# Minibinder variants against an Enterobacterales acetyltransferase

Target acetyltransferase: MESRILKKIKRNGLSYRDYFEFILRKGGTPLLRGLACCLLNKKIAFPFFCGKKTRIIHANHINSKPFCYIGDFSYINCLSKKGVNLGRRVTIREFAWLQITSNNSEMGEGIFIGDETYIGPRCNLGAAAELKIGKRCQIGAGVSFIAENHKFEGDSNIFLQGVTRKGINIGDDCWIGNNVIILDGVTIGDGVVIGAGSVVTKDIPDNTVSVGNPARIIKHRK

Starting minibinder: MSLEEKIRRAITASVLAWQNPEYEPSKEDLEAIRDVLTIVLGEERAKEQVKALRENAKGSPDAQHN

Computed backbone of the complex, before any changes:
Amino acid sequence: MESRILKKIKRNGLSYRDYFEFILRKGGTPLLRGLACCLLNKKIAFPFFCGKKTRIIHANHINSKPFCYIGDFSYINCLSKKGVNLGRRVTIREFAWLQITSNNSEMGEGIFIGDETYIGPRCNLGAAAELKIGKRCQIGAGVSFIAENHKFEGDSNIFLQGVTRKGINIGDDCWIGNNVIILDGVTIGDGVVIGAGSVVTKDIPDNTVSVGNPARIIKHRK
Amino acid sequence: MSLEEKIRRAITASVLAWQNPEYEPSKEDLEAIRDVLTIVLGEERAKEQVKALRENAKGSPDAQHN
């Protein structure tokens, strides 16, 4: 029946026992939880995979194309003006924190994640301002998107001055290393590589490699 | 085909297609998916979802495995 797929498994180095474990225990249970999400929200396309003990709050704000995956123990609060918009085959790994609206008096904008983008475990997806991530990106573990800043320059207490929200935009085909922090207002171009542990405070042009805190361009990829 | 077998086929085909963008579910697998989704989501929505699965397969012949 599936002999073509079994040949590809062997080429990838997976044993049949490992494959069996993945299909039945890691794929099937998340798929069943995801199907319940589809039942409750017509904008979530099947198949959808939802991890164990993951909380999806205000799920009516999700729009997804097929084959999206949200890993175990994640907090996904979708309340927003524009929703959580997931392309085809978007993967959000375990222990994700996604919050768009933190204050009931001011709704956050939303999140857009393009086709085939992978988001590693423990990422903080803050989108009070709009967070846009393109297609085919590889986002490392522990990456933080900080889509707001507190004002601090005035005479009054910082607590009283409120926040600014500019948004974060990341292009296609980017590789963001583990534990990178991306600050509000940053635009990252296409084909960008950011070294692990970097703090991105300013825009990064297409097809470059940046590292450091603050991140600096160290070379062009072409 | 029993309901249990349809569920097993639907799960397996969906997980395989998720893991392997080149994977094309068989006609029997798509029928099992449609039958299971009809029970859970209703006939109209089940047809829509199966149509979307077919269209995605046509558009992605060589997508890489995650």
């Amino acid at each position: 029946m599936e002999s073509r797929i079994l040949k590809k498994i062997k080429r990838n180095g997976l044993s049949y026992r490992d494959y069996f474990e993945f299909i039945l225990r890691k794929g099937g249970t998340p798929l069943l939880r995801g199907l319940a999400c589809c039942l409750l929200n017509k904008k979530i396309a099947f198949p959808f995979f939802c991890g164990k003990k993951t909380r999806i709050i205000h799920a009516n704000h999700i729009n997804s194309k097929p084959f999206c995956y949200i890993g175990d123990f994640s907090y996904i609060n979708c309340l927003s003006k524009k929703g959580v918009n997931l392309g085809r085959r978007v993967t959000i790994r375990e222990f994700a924190w996604l919050q768009i609206t933190s204050n009931n008096s001011e709704m956050g904008e939303g999140i857009f994640i393009g086709d085939e983008t992978y988001i590693g475990p423990r990422c903080n997806l803050g989108a009070a301002a709009e967070l846009k991530i393109g297609k085919r990106c590889q986002i490392g573990a522990g990456v933080s998107f900080i889509a707001e800043n507190h004002k601090f320059e005035g005479d009054s207490n910082i607590f009283l001055q409120g926040v600014t929200r500019k948004g974060i935009n990341i292009g296609d085909d980017c590789w963001i290393g583990n534990n990178v922090i991306i600050l509000d207002g940053v635009t990252i171009g296409d084909g960008v590589v950011i070294g692990a542990g970097s703090v991105v405070t300013k825009d990064i042009p297409d097809n470059t490699v940046s590292v450091g805190n603050p991140a600096r361009i160290i070379k062009h990829r072409k | 085909m029993s309901l249990e077998e349809k569920i097993r086929r639907a799960i397996t085909a969906s997980v395989l297609a998720w893991q392997n963008p080149e994977y094309e579910p068989s006609k029997e697998d798509l029928e099992a998916i449609r039958d299971v989704l009809t029970i859970v989501l209703g006939e109209e929505r089940a047809k829509e979802q199966v149509k979307a699965l077919r269209e995605n397969a046509k558009g992605s012949p060589d997508a890489q495995h995650n």

All structures and binding outcomes here are computed predictions, untested by experiment.

## The surface around target F46

Engineered into the starting design, the first parent sequence, S14F, I33T and R45K are predicted to loosen binding. Binder S14 in helix 1 nestles against target L31, F46 and P47, and binder I33 in helix 2 also meets F46. Binder R45 in helix 3 hydrogen-bonds to the target backbone at C38, N41, K42 and I44. The variant has no reliable pose, so crowding by phenylalanine, poorer packing by threonine and lysine's narrower hydrogen-bonding repertoire are all possible causes.

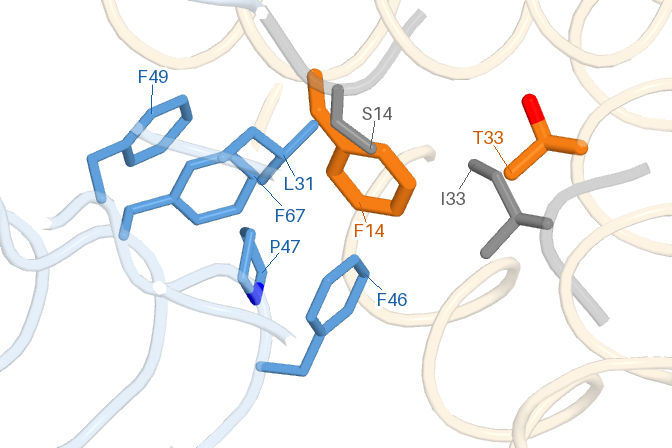
Binder S14F and I33T near target L31, F46, P47, F49 and F67, with old side chains gray, new ones orange and target residues blue. In every panel, a dashed line is a polar contact in that particular model; only those that persist from model to model count as bonds in the text.

L37V seems to diminish predicted affinity sharply. Binder L37, in helix 2, rests against target F46, and with valine the complex cannot be modelled with confidence. The shorter, β-branched side chain may fall short of the ring or sit poorly in the helix.

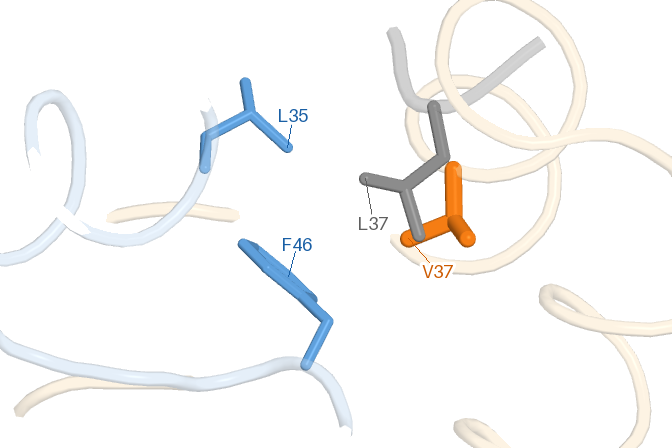
Binder L37V beside target L35 and F46.

## Around the rim of the site

Predicted engagement of the target by the V15I, L41K, N56D variant wanes steeply. In the parent sequence, binder V15 fits among target F22, I23, G27 and F49, binder L41 covers target C38 and L39, and binder N56 touches target R88. No dependable placement emerges. A lysine facing a nonpolar patch is a plausible liability, though it is not tested alone.

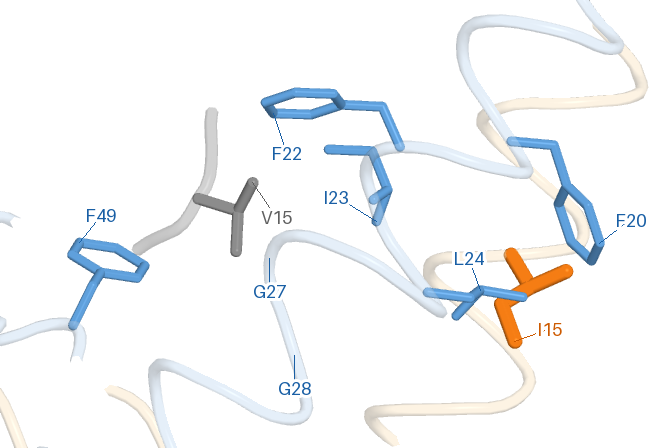
Binder V15I, with the variant overlaid on the earlier pose, among target F20, F22, I23, L24, G27, G28 and F49.

With S26T, computed binding comes out about equal to that of the parent sequence, which is retained. Neither side chain at this binder loop position holds a steady target contact, which probably explains why the added methyl group matters little.

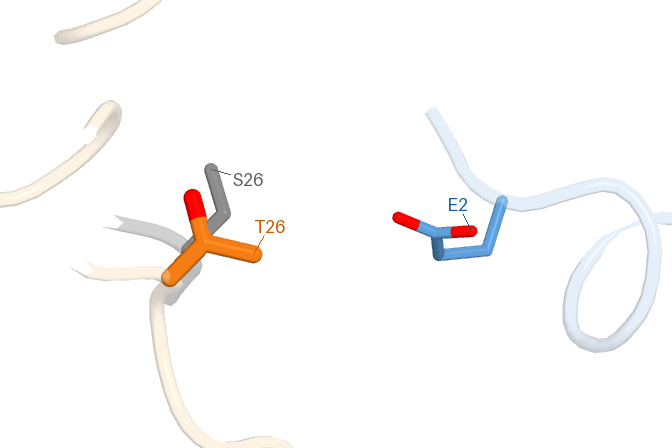
Binder S26T shown with target E2.

Introduced together, R9E, E22G and V40A loosen modelled binding. Binder R9 has no lasting target contact and binder E22 only grazes target K8, whereas binder V40 lies against target L35 and L39. The variant's pose is uncertain. Alanine would give up hydrophobic surface, but the charge reversal or a more flexible loop could also contribute.

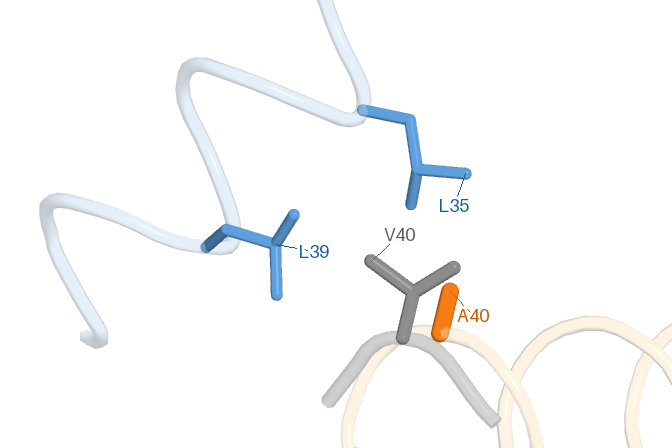
Binder V40A beside target L35 and L39.

## Target F46 and its neighbours

Q49N seems to enhance predicted affinity, and the variant becomes the parent sequence. Binder Q49, in helix 3, touches target A45 and hydrogen-bonds to the backbone of F46. Asparagine keeps both interactions and also presses against F46. Binder A52 and L53 now reach target P66, while binder V15 loses target F49. An amide one methylene shorter may let helix 3 settle closer.

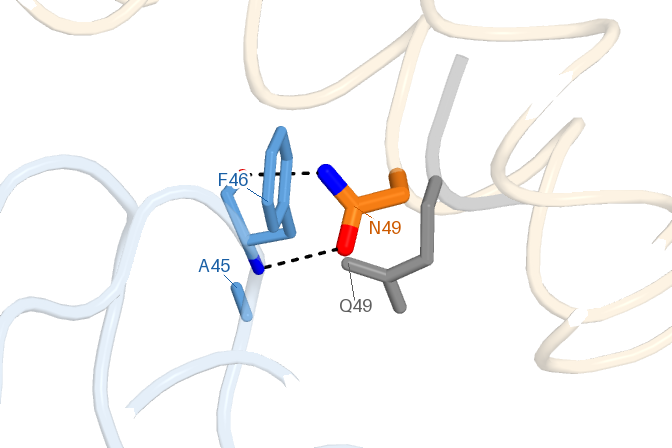
Binder Q49N beside target A45 and F46.

Computed engagement by the T12I, S14V, L37A variant drops heavily. Binder T12 touches target I5, binder S14 sits against target L31, F46 and P47, and binder L37 meets F46. No trustworthy complex remains to inspect. Shortening L37 again is suspect given L37V, although the bulkier helix 1 residues may add to the damage.

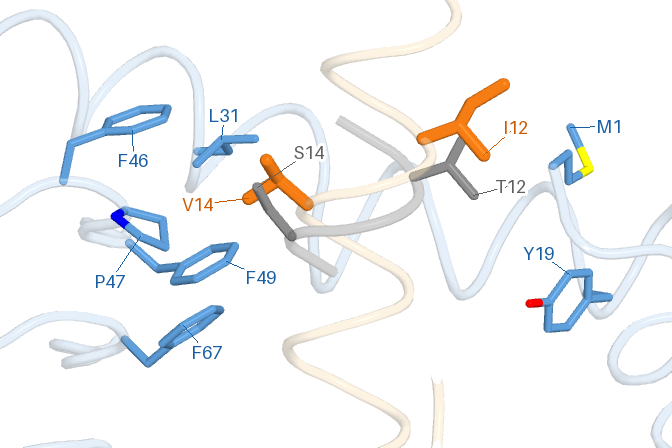
Binder S14V and T12I with target M1, Y19, L31, F46, P47, F49 and F67.

With L41P, predicted binding comes out far weaker than for the parent sequence. Binder L41 covers target C38 and L39 from helix 2, and the variant cannot be placed reliably. Proline lacks both leucine's reach and a backbone NH, so it probably costs packing and distorts the helix.

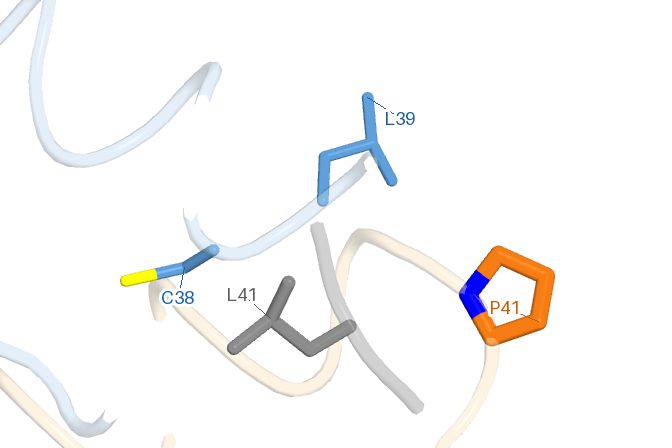
Binder L41P, with the variant overlaid on the earlier pose, beside target C38 and L39.

Built into the parent sequence, Q19L, N49M and N56F greatly loosen computed binding. Binder Q19 lies against target F22, binder N49 hydrogen-bonds to the target F46 backbone, and binder N56 now hydrogen-bonds to target R88. The new pose is unresolved. None of these nonpolar side chains can replace an amide's hydrogen bonds, which may explain the loss.

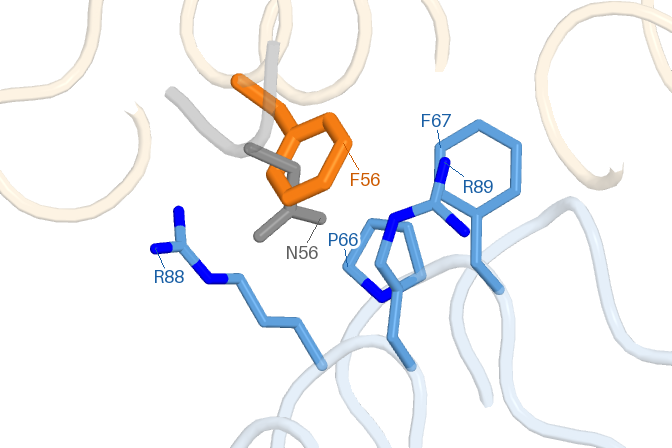
Binder N56F near target P66, F67, R88 and R89.

The combination of R9Q, I33K and L41A seems to diminish modelled affinity severely. In this parent sequence, binder R9 touches target M1, binder I33 meets target F46, and binder L41 covers target C38 and L39. No convincing arrangement is found. Adding a charge and trimming a leucine probably erodes helix 2's hydrophobic face, though the effects cannot be separated.

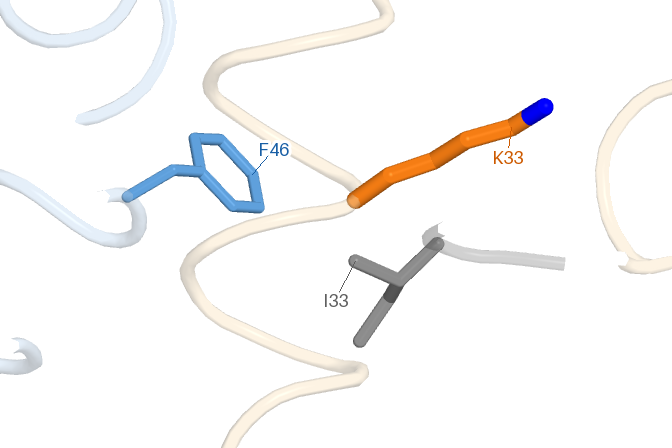
Binder I33K, with the variant overlaid on the earlier pose, beside target F46.

Predicted engagement by the L37V variant, this time with N49 present, falls steeply. The pose is again too uncertain to show whether valine keeps the leucine's contact with target F46. The repeat suggests that the gain in helix 3 cannot offset this substitution.

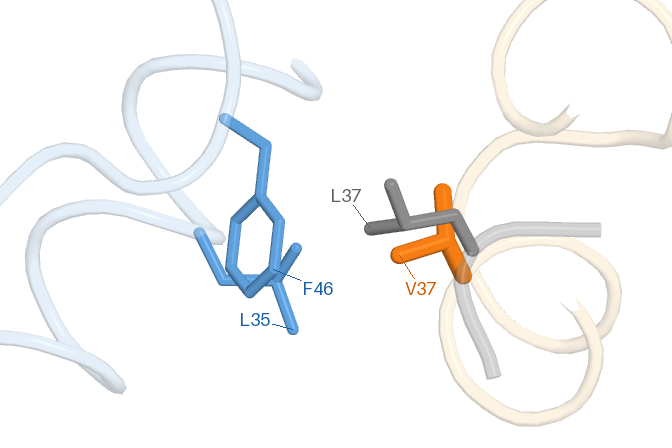
Binder L37V in the N49 background, with target L35 and F46.

## Binder helices 1 and 3

With I11M, L16F and A52I, computed binding comes out stronger than for the parent sequence, and all three are carried forward. Binder I11 touches only target L31, while the longer, flexible methionine also reaches G28 and L32. Binder L16 skims target I5 and Y19, whereas phenylalanine leans on I5 and K8. Binder I52 keeps alanine's contact with target P66. Fuller nonpolar packing is a likely explanation, but no substitution is isolated.

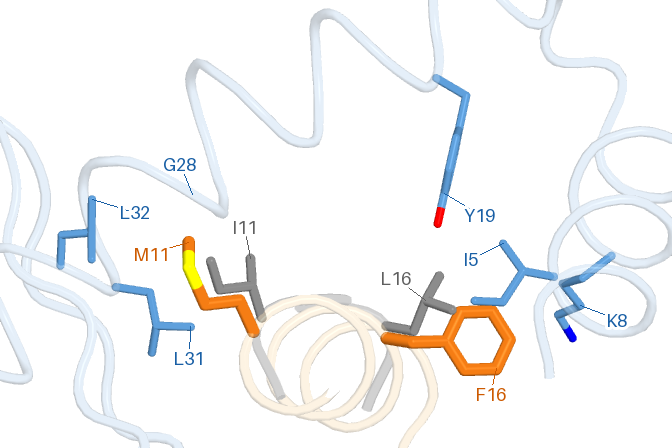
Binder L16F and I11M with target I5, K8, Y19, G28, L31 and L32.

Placed in this parent sequence, M11Q, L37I and L53K markedly loosen predicted binding. Binder M11 contacts target G28, L31 and L32, binder L37 contacts target F46, and binder L53 contacts target P66 and F67. The model settles on no clear pose. Glutamine and lysine bring polarity to nonpolar surfaces, and isoleucine shares valine's β-branch, so each could contribute.

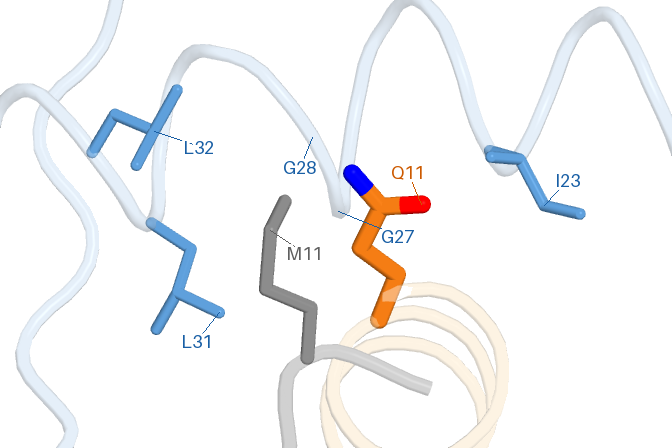
Binder M11Q among target I23, G27, G28, L31 and L32.

N49Q seems to diminish computed affinity, so asparagine stays. The restored glutamine still touches target F46 and hydrogen-bonds to its backbone, but loses target A45. New contacts of binder L41 with target L35 and binder N56 with target P66 do not compensate. Since both amides make the hydrogen bond, the shorter one's fit probably accounts for the preference.

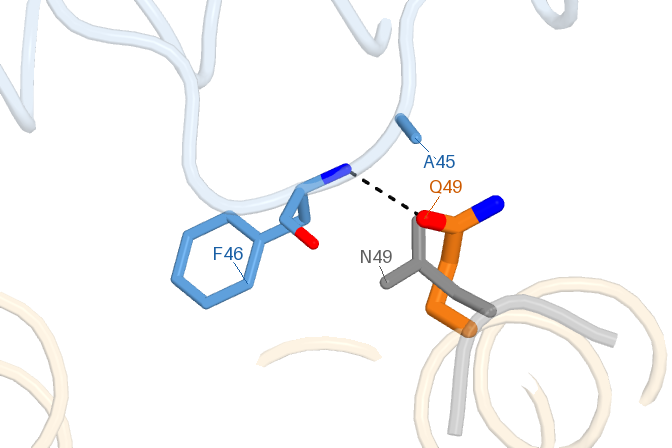
Binder N49Q beside target A45 and F46.

Modelled engagement by the T12A variant persists essentially unchanged, and threonine is kept. Binder T12 now rests on target M1, while alanine only brushes M1 and I5. That contact with the target's flexible end apparently contributes little.

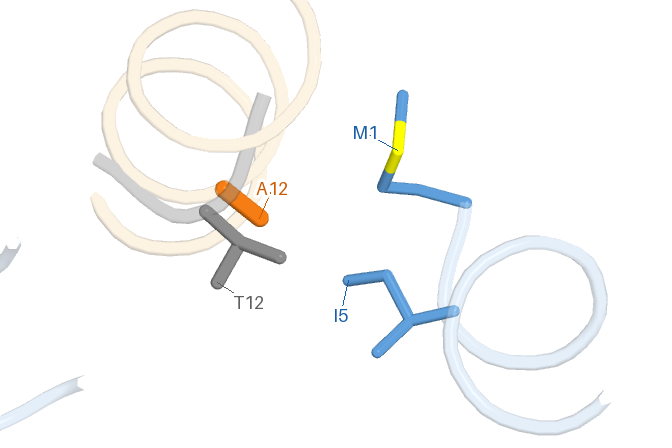
Binder T12A near target M1 and I5.

## The target's N-terminal region and K42

With Y23I, I33W and R45D, predicted binding comes out weaker than for the parent sequence. Binder Y23 lies against target R4, whereas isoleucine just grazes target R11. Binder W33 keeps target F46 and adds F67. Binder D45 forms a salt bridge with target K42 but gives up arginine's hydrogen bond to the target C38 backbone. Elsewhere, binder F16 and D29 gain target R4, binder N20 hydrogen-bonds to target R11, and binder S14 loses target F46. Those losses may outweigh the gains, but the contacts do not single out a cause.

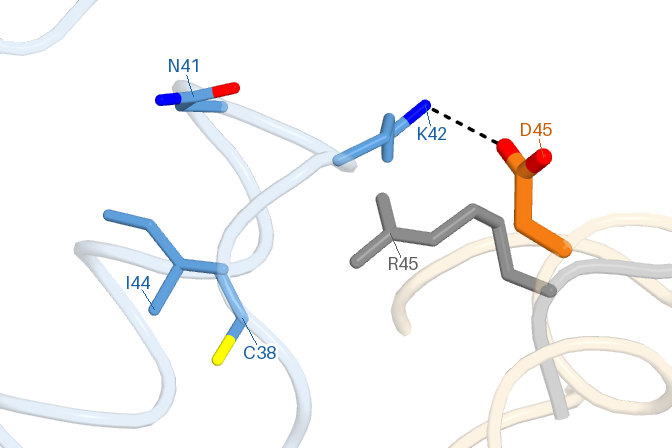
Binder R45D with target C38, N41, K42 and I44.

Engineered into the parent sequence, R8L, R9V and F16L greatly tighten predicted binding, and all three are carried forward. Binder R8 has no steady target contact, but leucine settles among target I9, Y16, Y19 and F20. Binder V9 trades arginine's contact with target M1 for S3 and L6. Binder L16 only skims target I5, giving up phenylalanine's packing on I5 and K8. Binder M1 and E5 also gain target L6, and binder E4 gains target Y16. Replacing the arginines plausibly lets helix 1 engage a nonpolar, aromatic patch, although their separate contributions are unknown.

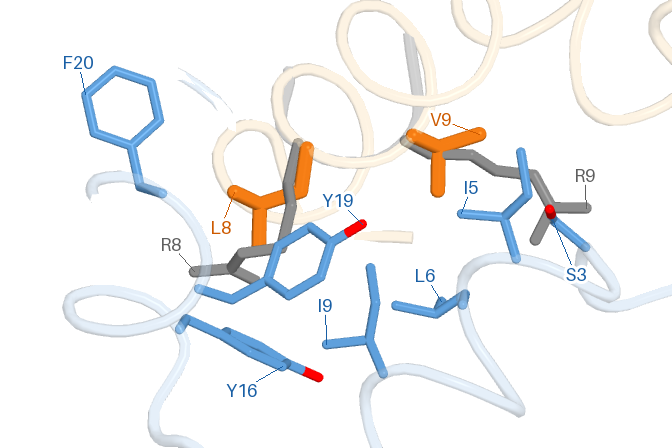
Binder R8L and R9V, with the old binder overlaid on the new pose, among target S3, I5, L6, I9, Y16, Y19 and F20.

Together, T12A, Q19N and S26T seem to leave computed affinity intact, and the parent sequence is retained. Binder T12 now touches target I5 and hydrogen-bonds to target Y19, while alanine loses that bond but nestles against I5, Y19 and I23. Binder N19 preserves glutamine's current hydrogen bond to the target K26 backbone, and binder T26 merely brushes target R4, where serine has no steady contact. Binder V15 gains target K26 and binder L16 meets target I5 more firmly, while binder V9 loses target S3 and binder M11 loses target I23 and L24. These exchanges appear to balance.

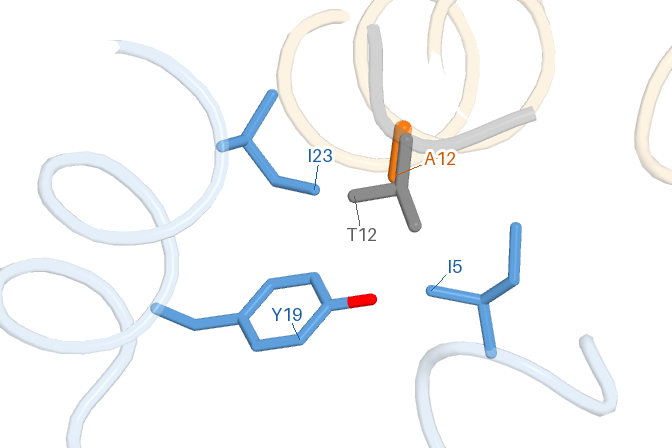
Binder T12A with target I5, Y19 and I23.

## What the target wants

The best design carries R8L, R9V, I11M, Q49N and A52I, and is predicted to bind far better than the start, with a confidently modelled interface.

Final minibinder: MSLEEKILVAMTASVLAWQNPEYEPSKEDLEAIRDVLTIVLGEERAKENVKILRENAKGSPDAQHN

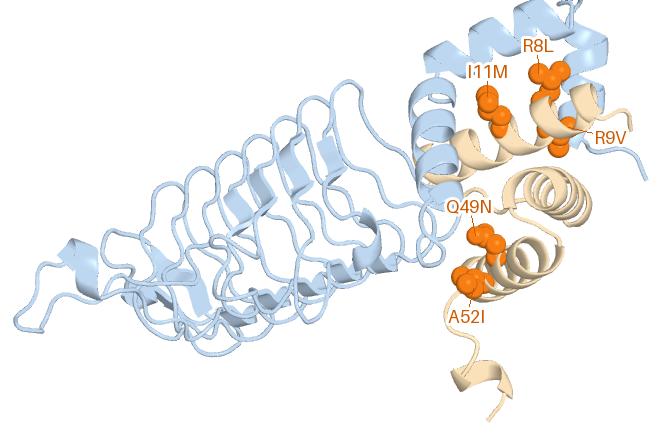
The final complex, with the target pale blue, the binder pale orange and side chains that differ from the start as orange spheres.

The predictions favor a broad hydrophobic face. On binder helix 1, that means L8 against target I9, Y16, Y19 and F20, V9 against target L6, and a long, nonpolar M11 reaching target F20, I23, L24, L31 and L32, though each arrives with other substitutions. Binder S14 stays small beside target F46. On helix 2, the predictions favor leucine at binder 37 against target F46 and at 41 against target C38 and L39, supported by binder I33 and V40. Binder I52 and L53 cover target P66 and F67.

Among polar contacts, the clearest predicted preference is asparagine over glutamine at binder 49, bonded to the target F46 backbone. The final model also keeps binder R45 bonded to the target C38 backbone and the binder A17 and W18 backbone bonded to target R89. Binder position 12 tolerates alanine, and 26 tolerates threonine.

The predictions most directly disfavor valine at binder 37 and proline at 41. Combined substitutions also argue, less certainly, against enlarging binder S14, trimming the hydrophobic side chains of helix 2, or placing polar or charged residues at binder 11, 33, 41 and 53.